# Mutations in a minibinder against an actinomycete polyketide cyclase

The target was an Actinomycetes protein annotated as polyketide cyclase / dehydrase and lipid transport.

Target sequence: MAVGEATTVVARPAAEILDFIMDVEAYRAVDPRLKTIKWVKREPGITTFRFRPKLMGLPGPMTTQRVALTPGERVNITPVPSAMDRVAGFAGLLECTADGSGTRVRRRLEFTFAKPFSWLMDPLLNRWLAKDVPAELARLKAHLES

Starting binder: GRRRRRGGDDDDDDEEERRRFEHPSPEEQARDLLKPFYFPIAVILRLVVKATGASNSILRAFVDRAFP

Structure prediction before any mutation:
């Protein structure tokens, strides 16, 4: 499994930060992994969207993801089940906790590849995510505090 | 625009498109079976191109075909 994780403090309420990531088209401003969005369906507390990801500078296969809101606390992002589950898995998290007058944001991405692919993919993704996830959070902070 | 009756729910374009999905060509069937592997293959190919000094056009050609 490959993991990227970072934290930052954003001078905005948790609800504003969580609402921002629930709007996946708006979130493209801070997340270059959202290369192309084909469609978005929004329901109370759930955003479902289909998109082409960009990972390590390469496009990936079209995928559908579900963004689930726990109000005031977090968003969990999971793929809608597909045949790709035999080769690859994904889990995304954005978690908000109080930090003085601001909000501490924890961002985590998990990528799972079936063996033997994981032997190559895990070290490459780990190295990339160690830079990519903190950079995403820095853009998120700058965007919301601007 | 072109939103008038041609884009309606009961348009023949919708029925024709649905028929195409039900009867994919042999190439489409092969692509569907290989799709889960395309990204790891693209990563491996990029590493091979870099290690061998081959033209980056090989990687671009694969990526354009795999992720149209």
């Amino acid at each position: 499994m490959a993991v990227g994780e970072a934290t930052t403090v954003v001078a905005r309420p948790a609800a504003e930060i969580l609402d921002f990531i629930m709007d996946v088209e708006a979130y493209r401003a801070v997340d270059p992994r959202l290369k192309t969005i084909k469609w978005v369906k929004r329901e109370p507390g759930i955003t479902t969207f289909r998109f082409r990801p960009k990972l390590m500078g390469l496009p990936g296969p079209m995928t559908t993801q579900r963004v689930a809101l726990t109000p005031g606390e977090r968003v969990n992002i999971t793929p809608v089940p597909s045949a790709m589950d035999r080769v690859a898995g994904f889990a995304g998290l954005l978690e908000c906790t109080a930090d003085g007058s601001g909000t501490r944001v924890r961002r985590r991405l998990e990528f799972t590849f079936a063996k033997p692919f994981s032997w190559l993919m895990d070290p490459l993704l780990n190295r990339w995510l160690a830079k990519d996830v903190p950079a995403e959070l820095a853009r998120l902070k700058a965007h919301l505090e601007s | 625009g072109r939103r008038r009756r041609r884009g309606g729910d009961d348009d023949d374009d919708d029925e024709e498109e649905r028929r195409r999905f039900e009867h994919p060509s042999p190439e489409e069937q092969a692509r569907d079976l290989l799709k889960p592997f395309y990204f790891p293959i693209a990563v491996i190919l990029r590493l091979v191109v870099k290690a061998t000094g081959a033209s980056n056009s090989i990687l671009r050609a694969f990526v354009d075909r795999a992720f149209p």

All structures and changes in binding described here were predicted computationally, and none was measured.

## The second helix of the binder

The first candidate, L47R, was predicted to bind far more weakly than the starting design and was set aside. Binder Leu47, in the second helix, had rested against target Leu120. The arginine variant could not be placed on the target with confidence, possibly because a charged group is poorly accommodated on this hydrophobic surface.

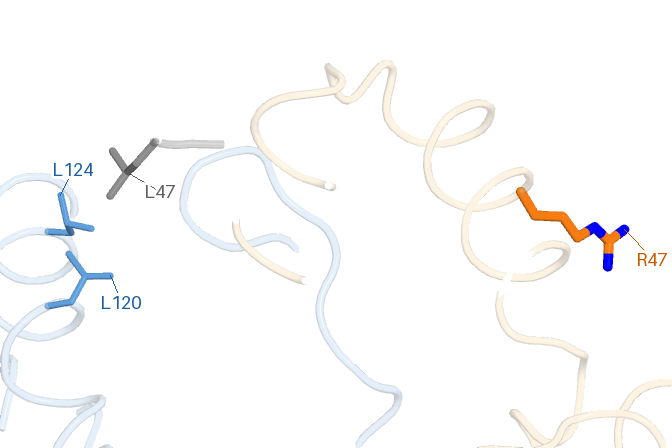
L47R laid onto the earlier pose near target Leu120 and Leu124, with the old side chain gray, the new one orange and target residues blue. These views use one predicted model apiece and draw its polar contacts as dashes; the text goes by what most predictions agree on, which may be fewer bonds.

K35E greatly improved predicted binding and became the best design so far. Binder Lys35 had no stable partner, whereas glutamate formed a salt bridge with target Arg52, lay against Pro61 and hydrogen-bonded to the Met62 backbone. Replacing a positive charge with a negative one beside an arginine plausibly explained the gain, although the pose also shifted and altered contacts elsewhere.

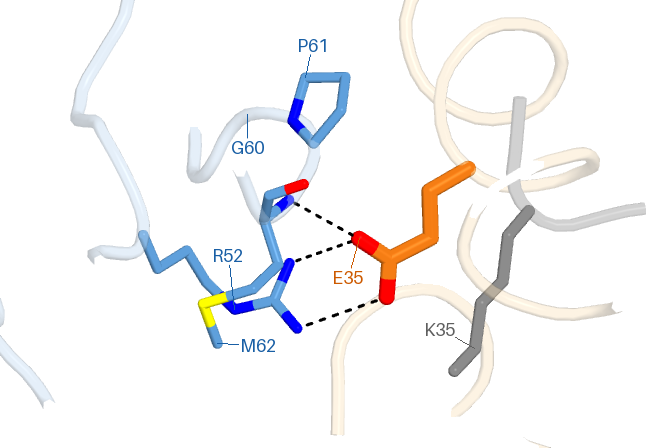
K35E with target Arg52, Gly60, Pro61 and Met62.

With Q29D and P36F added, the design ranked higher, and both mutations were kept. Binder Gln29 had made no lasting contact, but aspartate met target Ser82 and Ala83 and hydrogen-bonded to the Ala83 backbone. Binder Phe36 gave up the proline's contact with target Pro61, kept Met84 and Val87, and extended to Ala88, Phe113 and Phe117, a nonpolar patch well suited to an aromatic ring. The pose moved again, pairing binder Glu28 with target Arg50. Neither mutation could be credited separately.

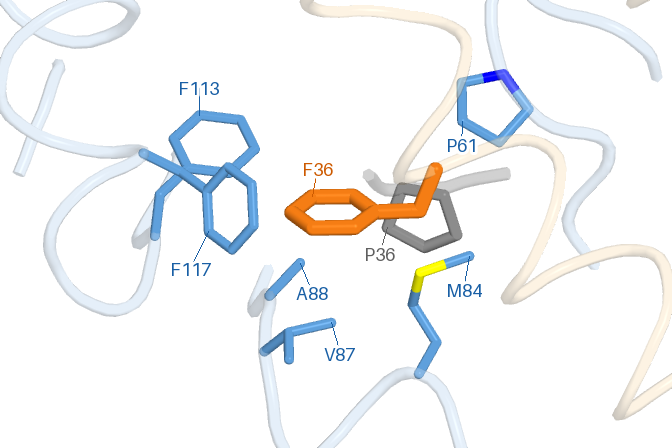
P36F with target Pro61, Met84, Val87, Ala88, Phe113 and Phe117.

## The loop after the first helix and the hydrophobic face

E22D with H23E left predicted binding essentially unchanged, and the pair was not adopted. Binder Asp22 preserved the salt bridge that Glu22 had made with target Lys41, but sat near the like charge of target Glu43. Binder Glu23 lost the histidine's contact with target Pro81.

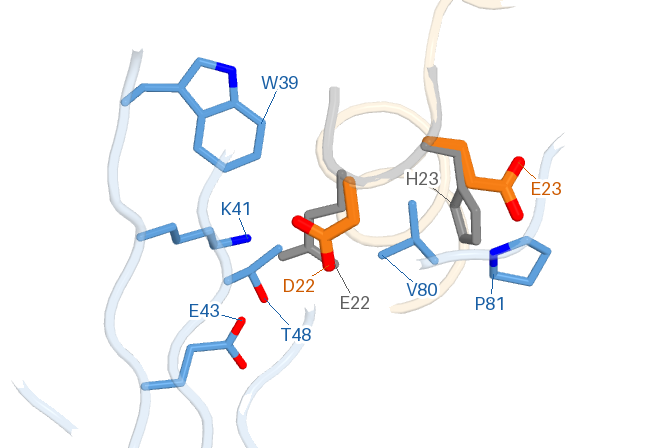
E22D and H23E with target Trp39, Lys41, Glu43, Thr48, Val80 and Pro81.

A candidate combining H23L, V43I, I44Q and V63W ranked far lower. The binder's larger nonpolar side chains all reached further: Leu23 added target Val80, Ile43 added Leu124, and Trp63, in the third helix, added Leu58. However, binder Gln44 only grazed target Leu120, against which isoleucine had packed, and binder Pro40 lost target Met121. A polar amide on the hydrophobic face was one possible cause, though crowding by the larger residues could not be excluded.

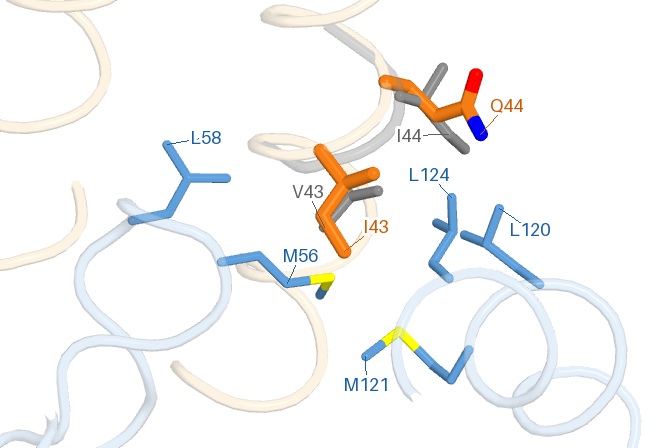
V43I and I44Q with target Met56, Leu58, Leu120, Met121 and Leu124.

H23E alone ranked about level with the best design so far and was not retained. The contact with target Pro81 again disappeared, suggesting that the binder's histidine had contributed little there.

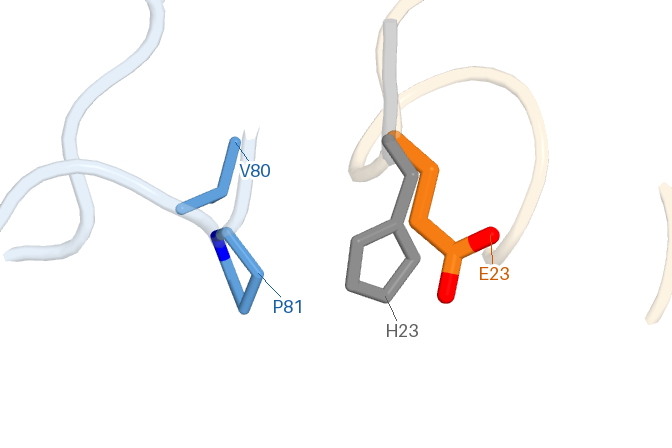
H23E with target Val80 and Pro81.

## The region around target Arg52 and the binder's termini

E35K together with F67S sharply reduced predicted binding, and no reliable pose was obtained. Binder Glu35 had paired with target Arg52, while binder Phe67, in the C-terminal tail, had covered Arg52, Pro59 and Gly60. The earlier gain from K35E made the charge reversal a likely contributor, and exchanging the ring for a small polar serine may have added to the loss.

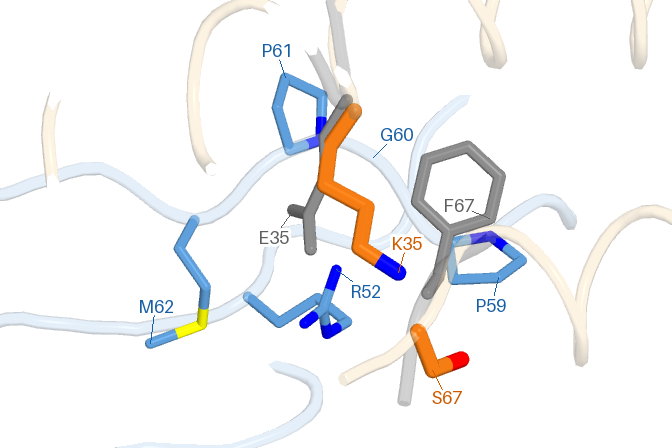
E35K and F67S with target Arg52, Pro59, Gly60, Pro61 and Met62.

The set R18E, D32S, L33I and F67W was predicted to bind much worse. Binder position 18 had no stable contact with either charge. Binder Ser32 hydrogen-bonded to the target Met62 backbone but lacked the aspartate's salt bridge to Arg50, and binder Ile33 touched target Ala83 instead of Met84. Binder Trp67 stayed on target Arg52 and Pro59 and hydrogen-bonded to the Gly60 backbone. Elsewhere, binder Asp29 lost its bond to target Ala83. The new hydrogen bonds may not have compensated for these losses, but no single cause was isolated.

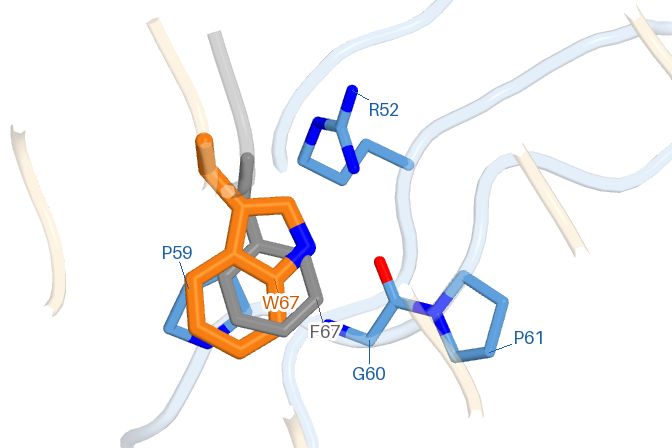
F67W with target Arg52, Pro59, Gly60 and Pro61.

R6L made no appreciable difference to predicted binding and was not kept. Neither arginine nor leucine at this position in the binder's N-terminal loop engaged the target consistently.

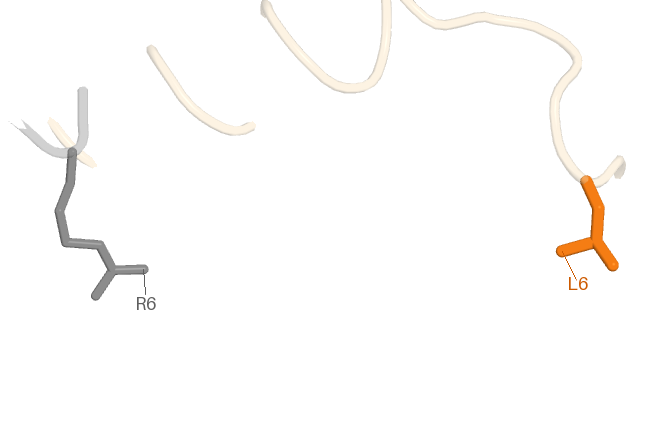
R6L, with the old binder laid onto the new pose and no target residue close enough to be drawn.

## The target's strands and central hydrophobic patch

F21N, E22D, H23E and P40I together were predicted to strengthen binding, giving a new best design so far. Binder Phe21 had lacked a steady partner, whereas Asn21 hydrogen-bonded through its backbone to target Arg66. Binder Asp22 kept the salt bridge to target Lys41 and also lay against Trp39 and Thr48, and binder Glu23 now touched target Pro81.

Binder Ile40 contacted target Phe117 and Met121, as proline had, while binder Val43 gained target Leu120 and binder Leu47 gained target Leu124. Isoleucine restores the backbone NH that proline lacks, which may have helped the helix settle. Because E22D and H23E had been neutral earlier, F21N and P40I were the likelier contributors, although neither was tested alone.

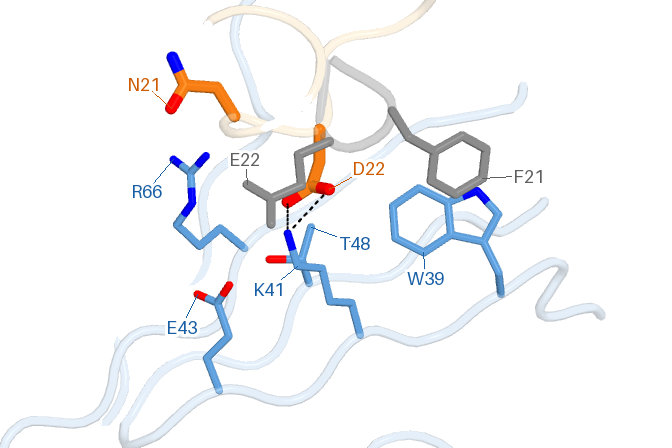
E22D and F21N with target Trp39, Lys41, Glu43, Thr48 and Arg66.

Predicted binding was reduced by E35D, F36A, I44V and R46W in combination. Binder Asp35 reproduced the glutamate's contacts, but binder Ala36 no longer reached target Ala88, Phe113 or Phe117, and binder Val44 scarcely met target Leu120. Binder Trp46 lost the arginine's hydrogen bond to the target Met56 backbone and only brushed Leu58 and Leu124. Thinner hydrophobic packing and the missing bond were both plausible causes.

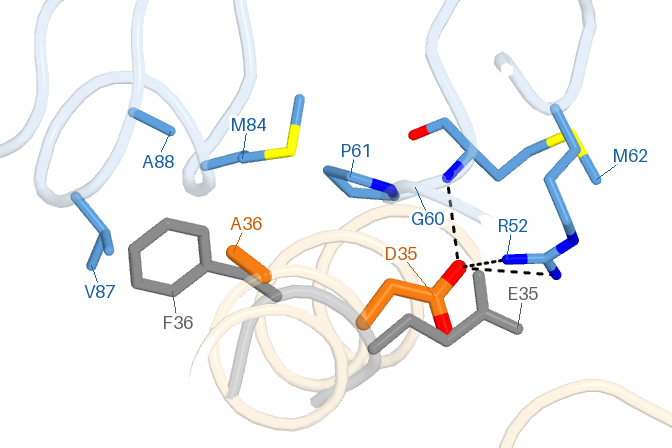
F36A and E35D with target Arg52, Gly60, Pro61, Met62, Met84, Val87 and Ala88.

The candidate carrying F36M, A42V, R46W and V63L was predicted to bind more weakly. Binder Met36 kept target Met84 and Phe113 and added Pro61, but lost Val87, Ala88 and Phe117. Binder Val42 met target Leu58 more fully than alanine had, and binder Leu63 remained on target Pro59. Binder Trp46 rested on target Met56 and Leu58, again without the hydrogen bond. Since this candidate and the previous one both replaced Phe36 and Arg46, the roles of those positions could not be separated.

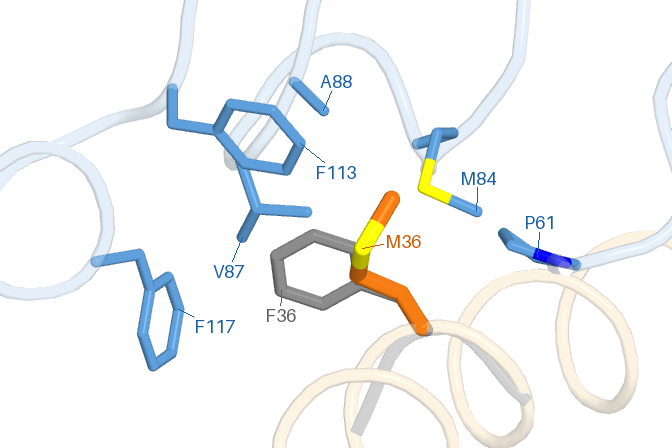
F36M with target Pro61, Met84, Val87, Ala88, Phe113 and Phe117.

## The target loop from Leu55 to Met62 and the polar rim

F67H ranked below the best design so far. Binder His67 retained the phenylalanine's contacts with target Arg52 and Pro59 and even added a hydrogen bond to Arg52, while binder Asn21 lost its bond to target Arg66. The local contacts did not explain the decline, although a more polar ring may be less suited to covering a proline.

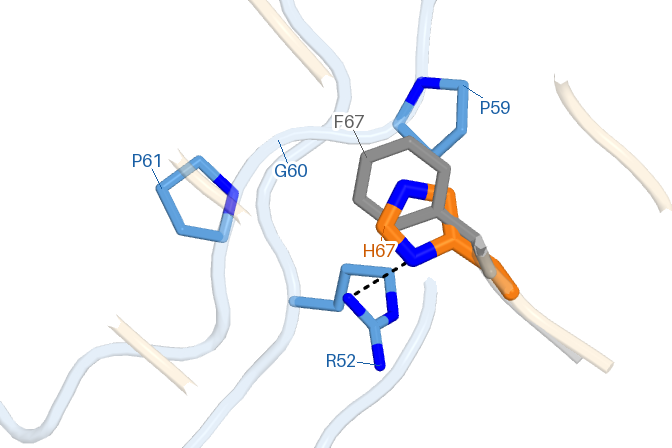
F67H with target Arg52, Pro59, Gly60 and Pro61.

F39M was predicted to weaken binding severely, leaving the model without a dependable pose. Binder Phe39 had bridged target Leu55, Leu58, Gly60 and Pro61 in the loop and Met121 in a helix. Methionine is also hydrophobic, so the result suggested that this site depended on the breadth and rigidity of the ring.

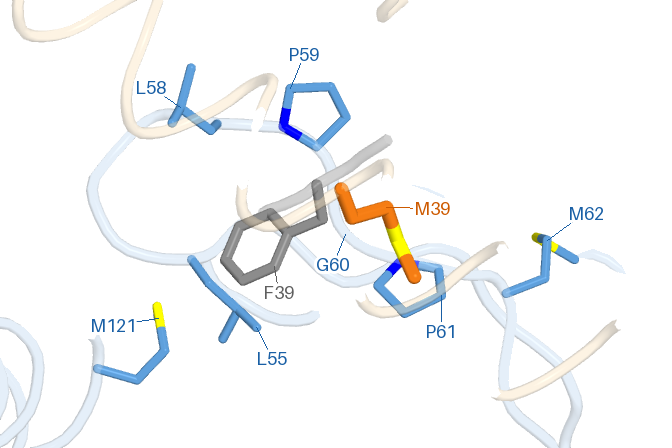
F39M laid onto the earlier pose, with target Leu55, Leu58, Pro59, Gly60, Pro61, Met62 and Met121.

After F67L, predicted binding was about the same, and phenylalanine was retained. Binder Leu67 stayed on target Pro59 but left Arg52, which instead hydrogen-bonded to the backbone of binder Pro68. Taken with F67H, this suggested that nonpolar character mattered more here than aromaticity.

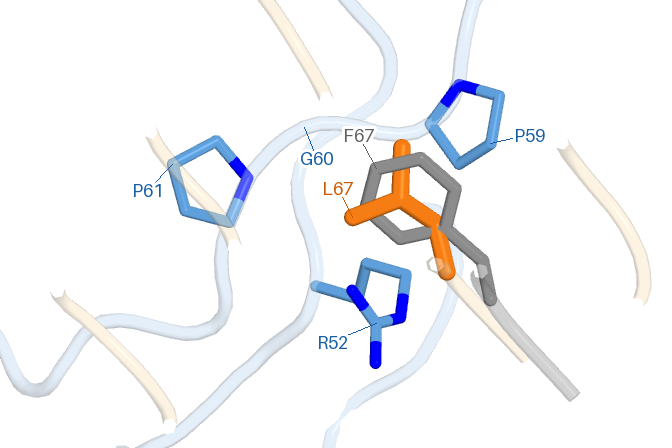
F67L with target Arg52, Pro59, Gly60 and Pro61.

D22E, E23Q, D29Q and R46Q jointly left the ranking effectively unchanged and were not carried forward. Binder Glu22 lost target Trp39 but kept the salt bridge to Lys41, and binder Gln23 touched target Val80 and hydrogen-bonded to the Pro81 backbone. Binder Gln29 and Gln46 preserved the bonds to the backbones of target Ala83 and Met56, respectively. Those bonds thus appeared not to require charged side chains.

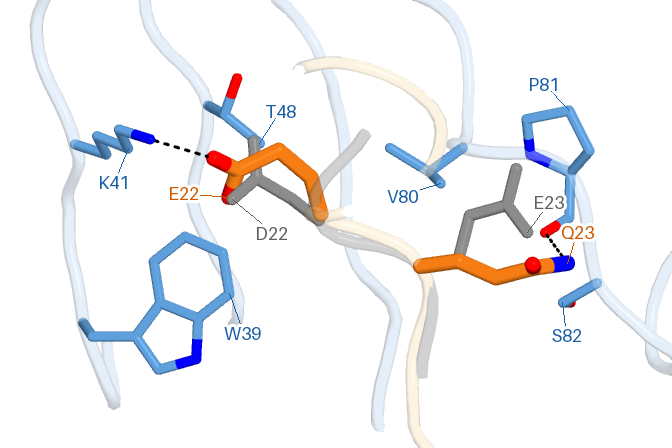
D22E and E23Q with target Trp39, Lys41, Thr48, Val80, Pro81 and Ser82.

## The interface as a whole

The best design overall carried F21N, E22D, H23E, Q29D, K35E, P36F and P40I. It was predicted to bind far more tightly than the starting design, with a confidently modelled interface.

Final binder: GRRRRRGGDDDDDDEEERRRNDEPSPEEDARDLLEFFYFIIAVILRLVVKATGASNSILRAFVDRAFP

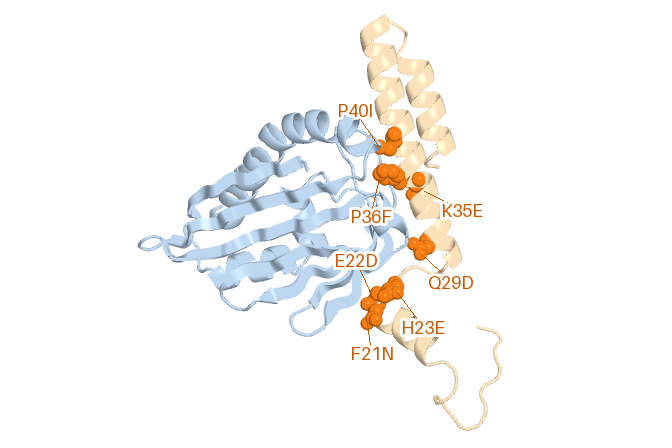
The whole final complex, with the target pale blue, the binder pale orange and side chains that differ from the start as orange spheres.

The predictions favored a binder whose second helix presented a continuous hydrophobic face. The clearest preferences were for binder Phe39, between the target's Leu55–Pro61 stretch and Met121, and for nonpolar Leu47 near target Leu120 and Leu124. On less direct evidence, they favored binder Phe36 across target Met84, Val87, Phe113 and Phe117, with aliphatic residues at binder positions 40, 43 and 44. A nonpolar residue, phenylalanine or leucine, suited binder position 67 over target Pro59.

Around this face, the predictions favored acidic side chains opposite the target's basic residues, above all binder Glu35 against target Arg52. Binder Glu28 and Asp32 paired with target Arg50, and either acid at binder position 22 paired with target Lys41. Binder positions 29 and 46 accepted charged or neutral side chains that hydrogen-bonded to the target backbone, while positions 6 and 23 appeared tolerant.

The changes to avoid, according to the model, were lysine at binder position 35, arginine at 47, methionine at 39 and histidine at 67. Smaller or more flexible residues at 36, glutamine or valine at 44, serine at 32 and tryptophan at 46 appeared only in lower-ranked combinations, so their individual costs remained uncertain.